# Mutating a nanobody against a putative Fis-like DNA-binding protein

The target is a putative Fis-like DNA-binding protein from Gammaproteobacteria. The nanobody's site spans helices and adjoining loops, mixing hydrophobic, acidic and basic side chains.

Target sequence: MSPTLNRSQQETQLEPLGHGTLRDHVDRALANYFAHLDGHPVDNVYELVLSEIEPPLLERVLKFTNRNQTKASAILGLNRGTLRKKLKMYGLLT

Starting nanobody: QVQLVESGGALVQPGGSLRLSCAASGFTSGSAWDRWYRQAPGKEREWVAGILGDGRQISYEDSVEGRFTISRDDARNTVYLQMNSLKPEDTAVYYCTKKSGGSSYSLGGPYWGQGTQVTVSS

All structures and outcomes here are computed, and none has been tested experimentally. Numbering is sequential along each chain rather than by an antibody scheme. Mutations are always in the binder, and each candidate is compared with the parent, the best design so far.

## L52T

Problem: What happens when L52T puts a smaller, polar residue in CDR2?

Solution: Predicted affinity holds about level, and the parent stays. Leucine only grazes target Y90 and G91, so little is lost when threonine makes no lasting contact.

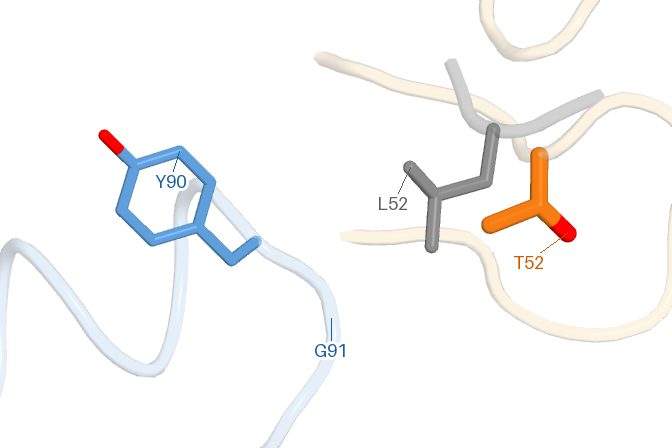
L52T near target Y90 and G91, with the old side chain gray, the new one orange and target residues blue. In every panel, a dashed line is a polar contact in that particular model; only those that persist from model to model count as bonds in the text.

## S29F and L107I

Problem: How does S29F in CDR1 fare alongside L107I in CDR3?

Solution: The pair is computed to be unfavorable and is dropped. In the parent, S29 has no stable target contact, while L107 rests against target Y33 and L48. The candidate cannot be placed reliably, so neither mutation can be singled out.

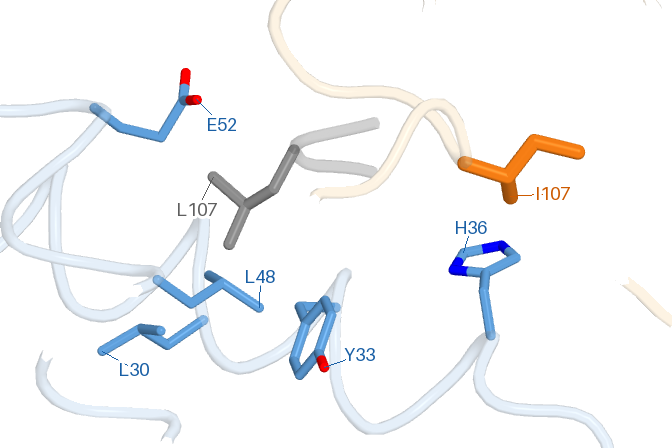
L107I, overlaid on the parent's pose, near target Y33 and L48.

## R35V

Problem: What does R35V in CDR1 do?

Solution: Predicted affinity falls, so R35 stays. Arginine hydrogen-bonds to target S51 and lies against M89 and Y90. The candidate's pose is uncertain, but valine probably lacks the reach and polarity to replace it.

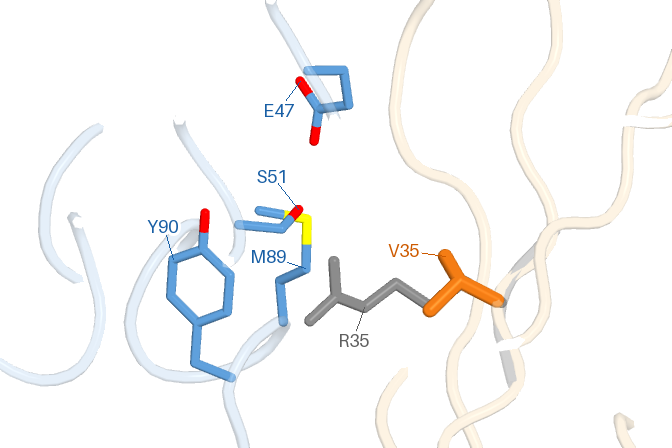
R35V, overlaid on the parent's pose, near target E47, S51, M89 and Y90.

## L52T and S59Y

Problem: What if L52T is combined with S59Y in CDR2?

Solution: This is expected to reduce affinity and is discarded. Binder S59 touches target K88 and hydrogen-bonds to its backbone; the candidate has no dependable pose. Since L52T alone is neutral, tyrosine's bulk is the likelier cause.

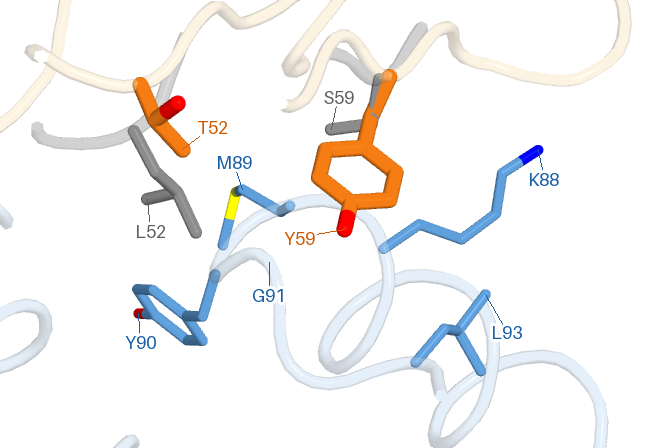
S59Y and L52T near target K88, M89, Y90 and G91.

## L52P

Problem: How does CDR2 respond to L52P?

Solution: Predicted affinity is about unchanged, and the parent stays. The faint contact with target Y90 and G91 disappears. Binder Q1 now meets target D38, and binder W112 hydrogen-bonds to the target's D43 backbone, without net benefit.

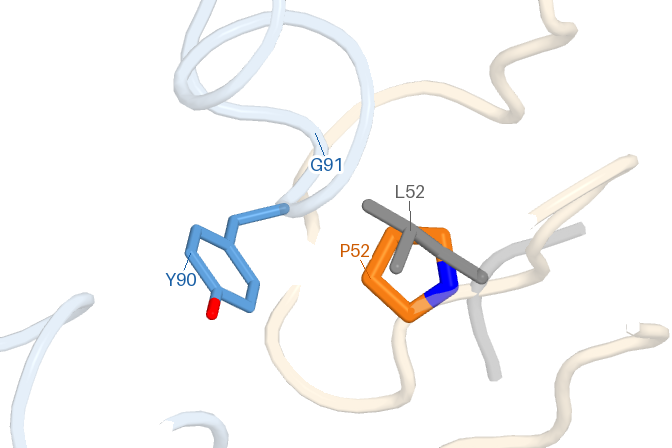
L52P near target Y90 and G91.

## S100V and G109Y

Problem: What follows from S100V and G109Y in CDR3?

Solution: Predicted affinity rises, and this candidate becomes the parent. G109 merely brushes target L48, whereas tyrosine lies against target Y33, L37 and H40 and hydrogen-bonds to the H36 backbone. Binder R35 also gains a salt bridge to target E47, and binder R45 a hydrogen bond to target N44. Position 100 has no stable contact either way, so tyrosine seems the likelier contributor, though this candidate does not separate them.

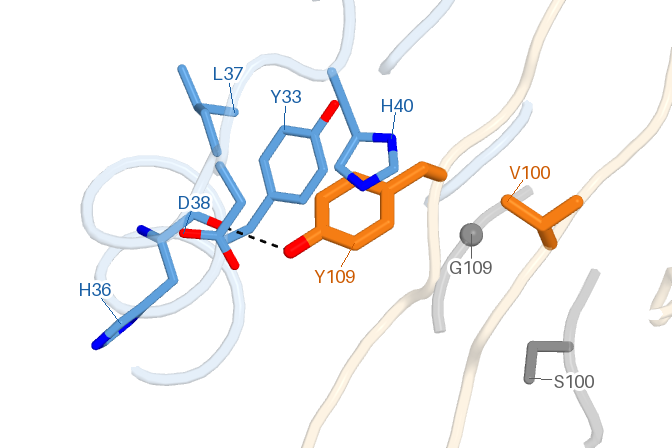
G109Y and S100V, with target Y33, H36, L37 and H40.

## Y109L

Problem: What happens when Y109L swaps the ring for an aliphatic chain?

Solution: The swap is computed to be unfavorable, so Y109 stays. Leucine keeps target Y33 but loses L37, H40 and the H36 backbone bond. The salt bridge from binder R35 to target E47 also goes. Hydrophobicity alone appears insufficient here.

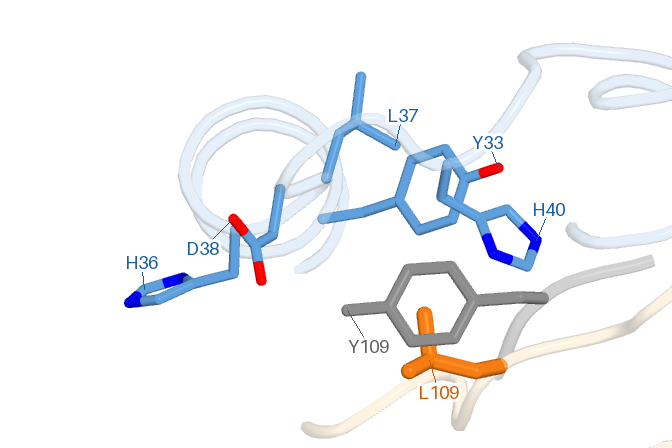
Y109L near target Y33, H36, L37 and H40.

## Y109I

Problem: How does Y109I, with its beta-branched side chain, compare?

Solution: Predicted affinity falls, and the parent stays. No reliable pose emerges, but isoleucine's side chain cannot reproduce tyrosine's hydrogen bond to the target's H36 backbone.

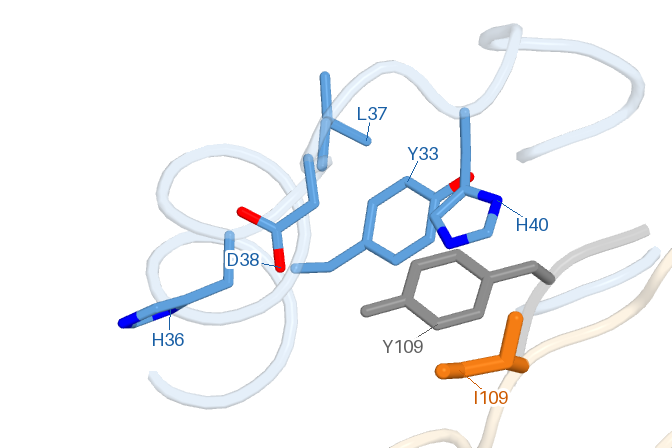
Y109I near target Y33, H36, L37 and H40.

## Y105H and Y109L

Problem: What comes of pairing Y105H with Y109L in CDR3?

Solution: The pair is expected to reduce affinity and is dropped. H105 touches target H36, and the backbone hydrogen bond to target N32 shifts from binder position 105 to S104. L109 retains only target H40. Y109L is already unfavorable alone, and histidine does not rescue it.

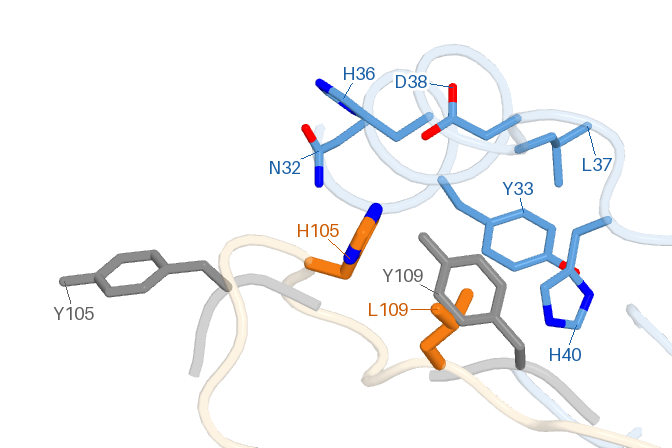
Y109L and Y105H near target N32, Y33, H36 and H40.

## K99G

Problem: What is the effect of K99G in CDR3?

Solution: Predicted affinity falls sharply, so K99 stays. Lysine forms a salt bridge with target E52, and the candidate cannot be placed with confidence. Glycine removes the charge and may also loosen the loop.

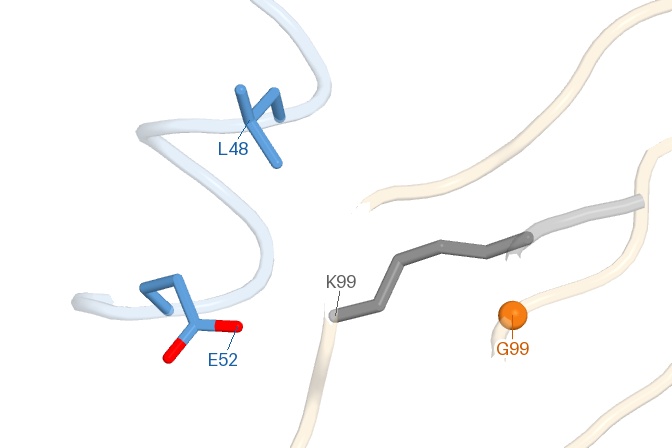
K99G near target L48 and E52.

## P110L

Problem: What is the effect of P110L in CDR3?

Solution: It is expected to enhance affinity and is carried forward. Proline contacts only target L48, while leucine also reaches N44 and E47, probably filling the space better. Binder K99 now touches target L48, and binder L107 meets target L30.

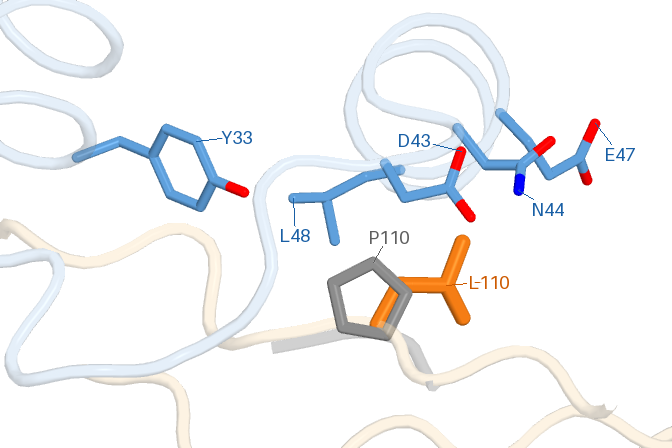
P110L near target N44, E47 and L48.

## Y109T

Problem: What if Y109T puts a hydroxyl on a shorter side chain?

Solution: The mutation is computed to be unfavorable and is discarded. Threonine touches target H40 and P41 but gives up Y33, L37 and the H36 backbone bond. Its hydroxyl presumably cannot reach far enough.

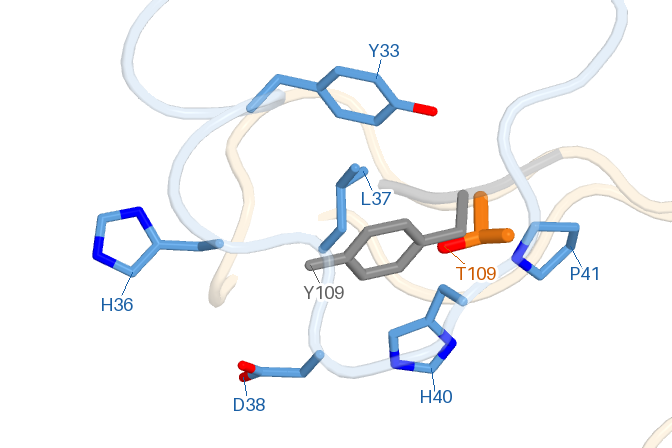
Y109T near target Y33, H36, L37, H40 and P41.

## S59D and Y105L

Problem: How do S59D in CDR2 and Y105L in CDR3 fare together?

Solution: They are computed to be about neutral, and the parent stays. Aspartate trades a hydrogen bond to the target's K88 backbone for a salt bridge with that lysine. Binder position 105 loses its backbone bond to target N32, and binder R35 its bond to target S51. Gains and losses may cancel.

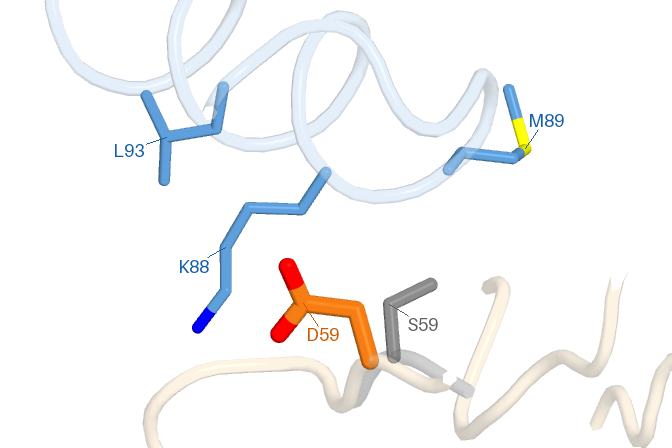
S59D near target K88, M89 and L93.

## Y109R

Problem: What happens when Y109R introduces a positive charge?

Solution: Predicted affinity barely moves, so Y109 stays. Arginine loses target Y33 but still contacts L37 and H40, hydrogen-bonds to the H36 and L37 backbones, and forms a salt bridge with D38. A long hydrogen-bond donor can apparently stand in for tyrosine.

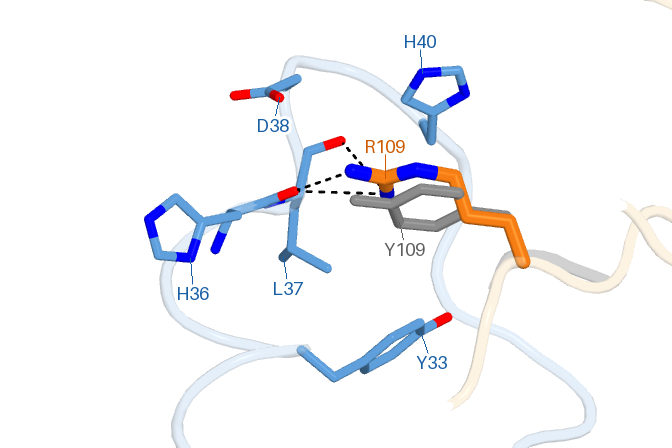
Y109R near target H36, L37, D38 and H40.

## Y111N

Problem: How does CDR3 respond to Y111N?

Solution: The mutation is expected to leave affinity much the same and is not kept. Asparagine preserves the hydrogen bond to target H40 but loses the ring's contact with H40 and P41. That packing may be dispensable, or offset by new contacts such as binder V2 with target H40.

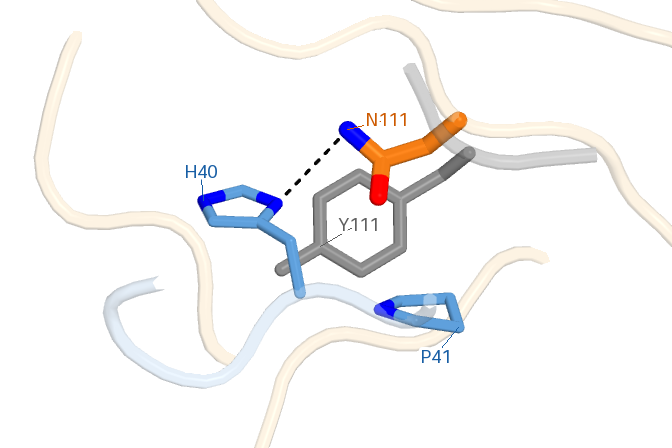
Y111N near target H40 and P41.

## L52E and Y109N

Problem: What results from combining L52E with Y109N?

Solution: Predicted affinity falls, and the parent stays. L52 rests on target Y90 in this parent, whereas glutamate only skims that region. N109 contacts and hydrogen-bonds to target H40 but loses Y33, H36 and L37. Binder R35 also loses its polar links to target E47 and S51. This fits the other short replacements at 109, though neither mutation is isolated.

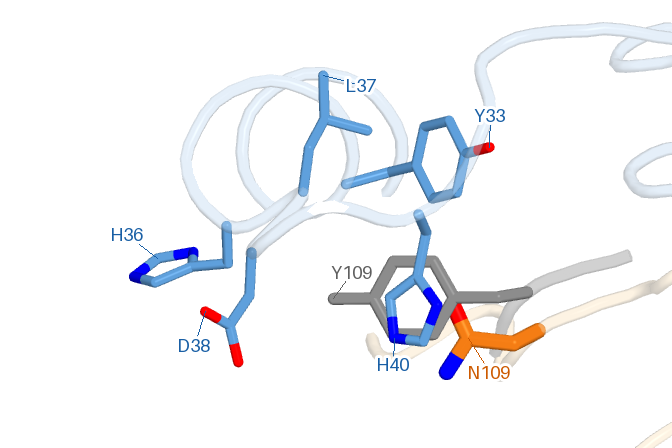
Y109N near target Y33, H36, L37 and H40.

## R35M and K99W

Problem: What if R35M and K99W replace positive charges with hydrophobic groups?

Solution: The pair is computed to be unfavorable and is dropped. Methionine keeps target M89 and tryptophan lies against target S51 and E52, but the salt bridges to E47 and E52 and the hydrogen bond to S51 vanish. These acidic residues seem to prefer charged partners, although each mutation's share is unknown.

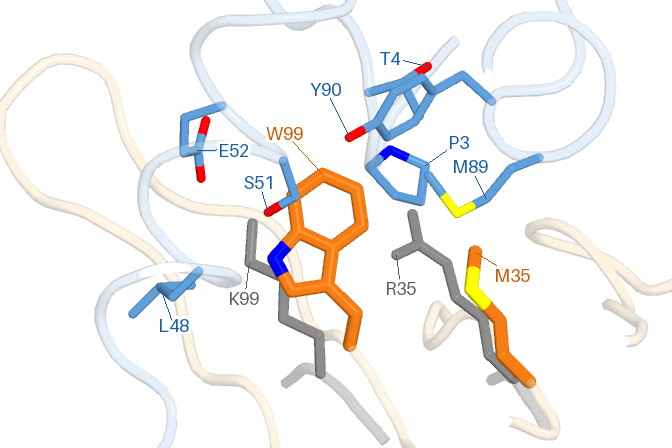
K99W and R35M near target S51, E52, M89 and Y90.

## L107I

Problem: What does L107I do by itself?

Solution: Predicted affinity rises, and the mutation is kept. Leucine contacts target L30, Y33, L48 and E52, while isoleucine keeps only Y33 and L48. Binder Y37 gains packing against target E47, but the contacts do not clearly explain the gain. The earlier result with S29F may reflect that second mutation or the different parent.

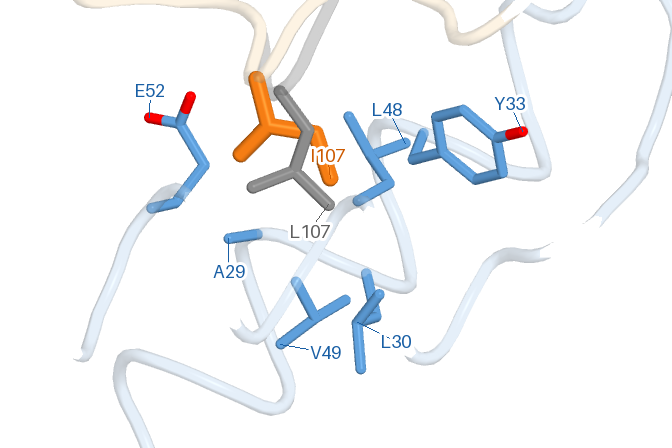
L107I near target L30, Y33, L48 and E52.

## What does this target want from a binder?

The best design carries S100V, L107I, G109Y and P110L, and its predicted affinity is far above the starting nanobody's.

Final nanobody: QVQLVESGGALVQPGGSLRLSCAASGFTSGSAWDRWYRQAPGKEREWVAGILGDGRQISYEDSVEGRFTISRDDARNTVYLQMNSLKPEDTAVYYCTKKVGGSSYSIGYLYWGQGTQVTVSS

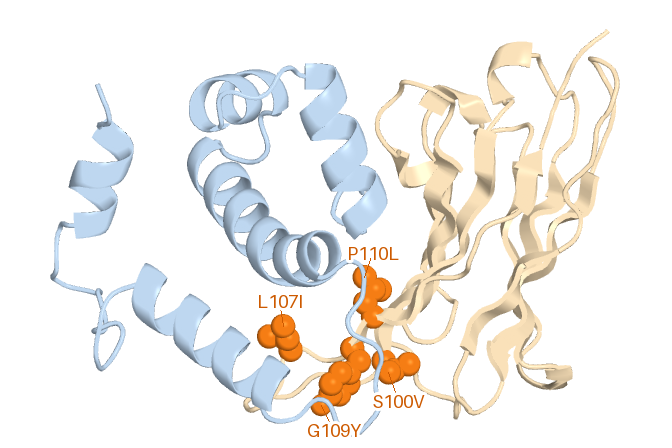
The final complex, with the target pale blue, the binder pale orange and the mutated side chains as orange spheres.

The predictions favor positive charges at binder positions 35 and 99, facing target E47 and E52. Complementing these, binder E46, D62 and E65 form salt bridges with the target's basic patch of R84, K85 and K88, and binder W47 lies against target K85, K88 and M89, though no candidate tests these framework positions.

In CDR3, they favor isoleucine at 107 and leucine at 110 around target L48. Position 109 does best with a long side chain that reaches target L37 and hydrogen-bonds to the H36 backbone, as tyrosine and arginine do. Binder positions 52 and 111 tolerate the single mutations tried.

The predictions argue against shorter side chains at 109, probably against a bulky ring at 59, and against removing the charge from R35 or K99, most strongly through K99G.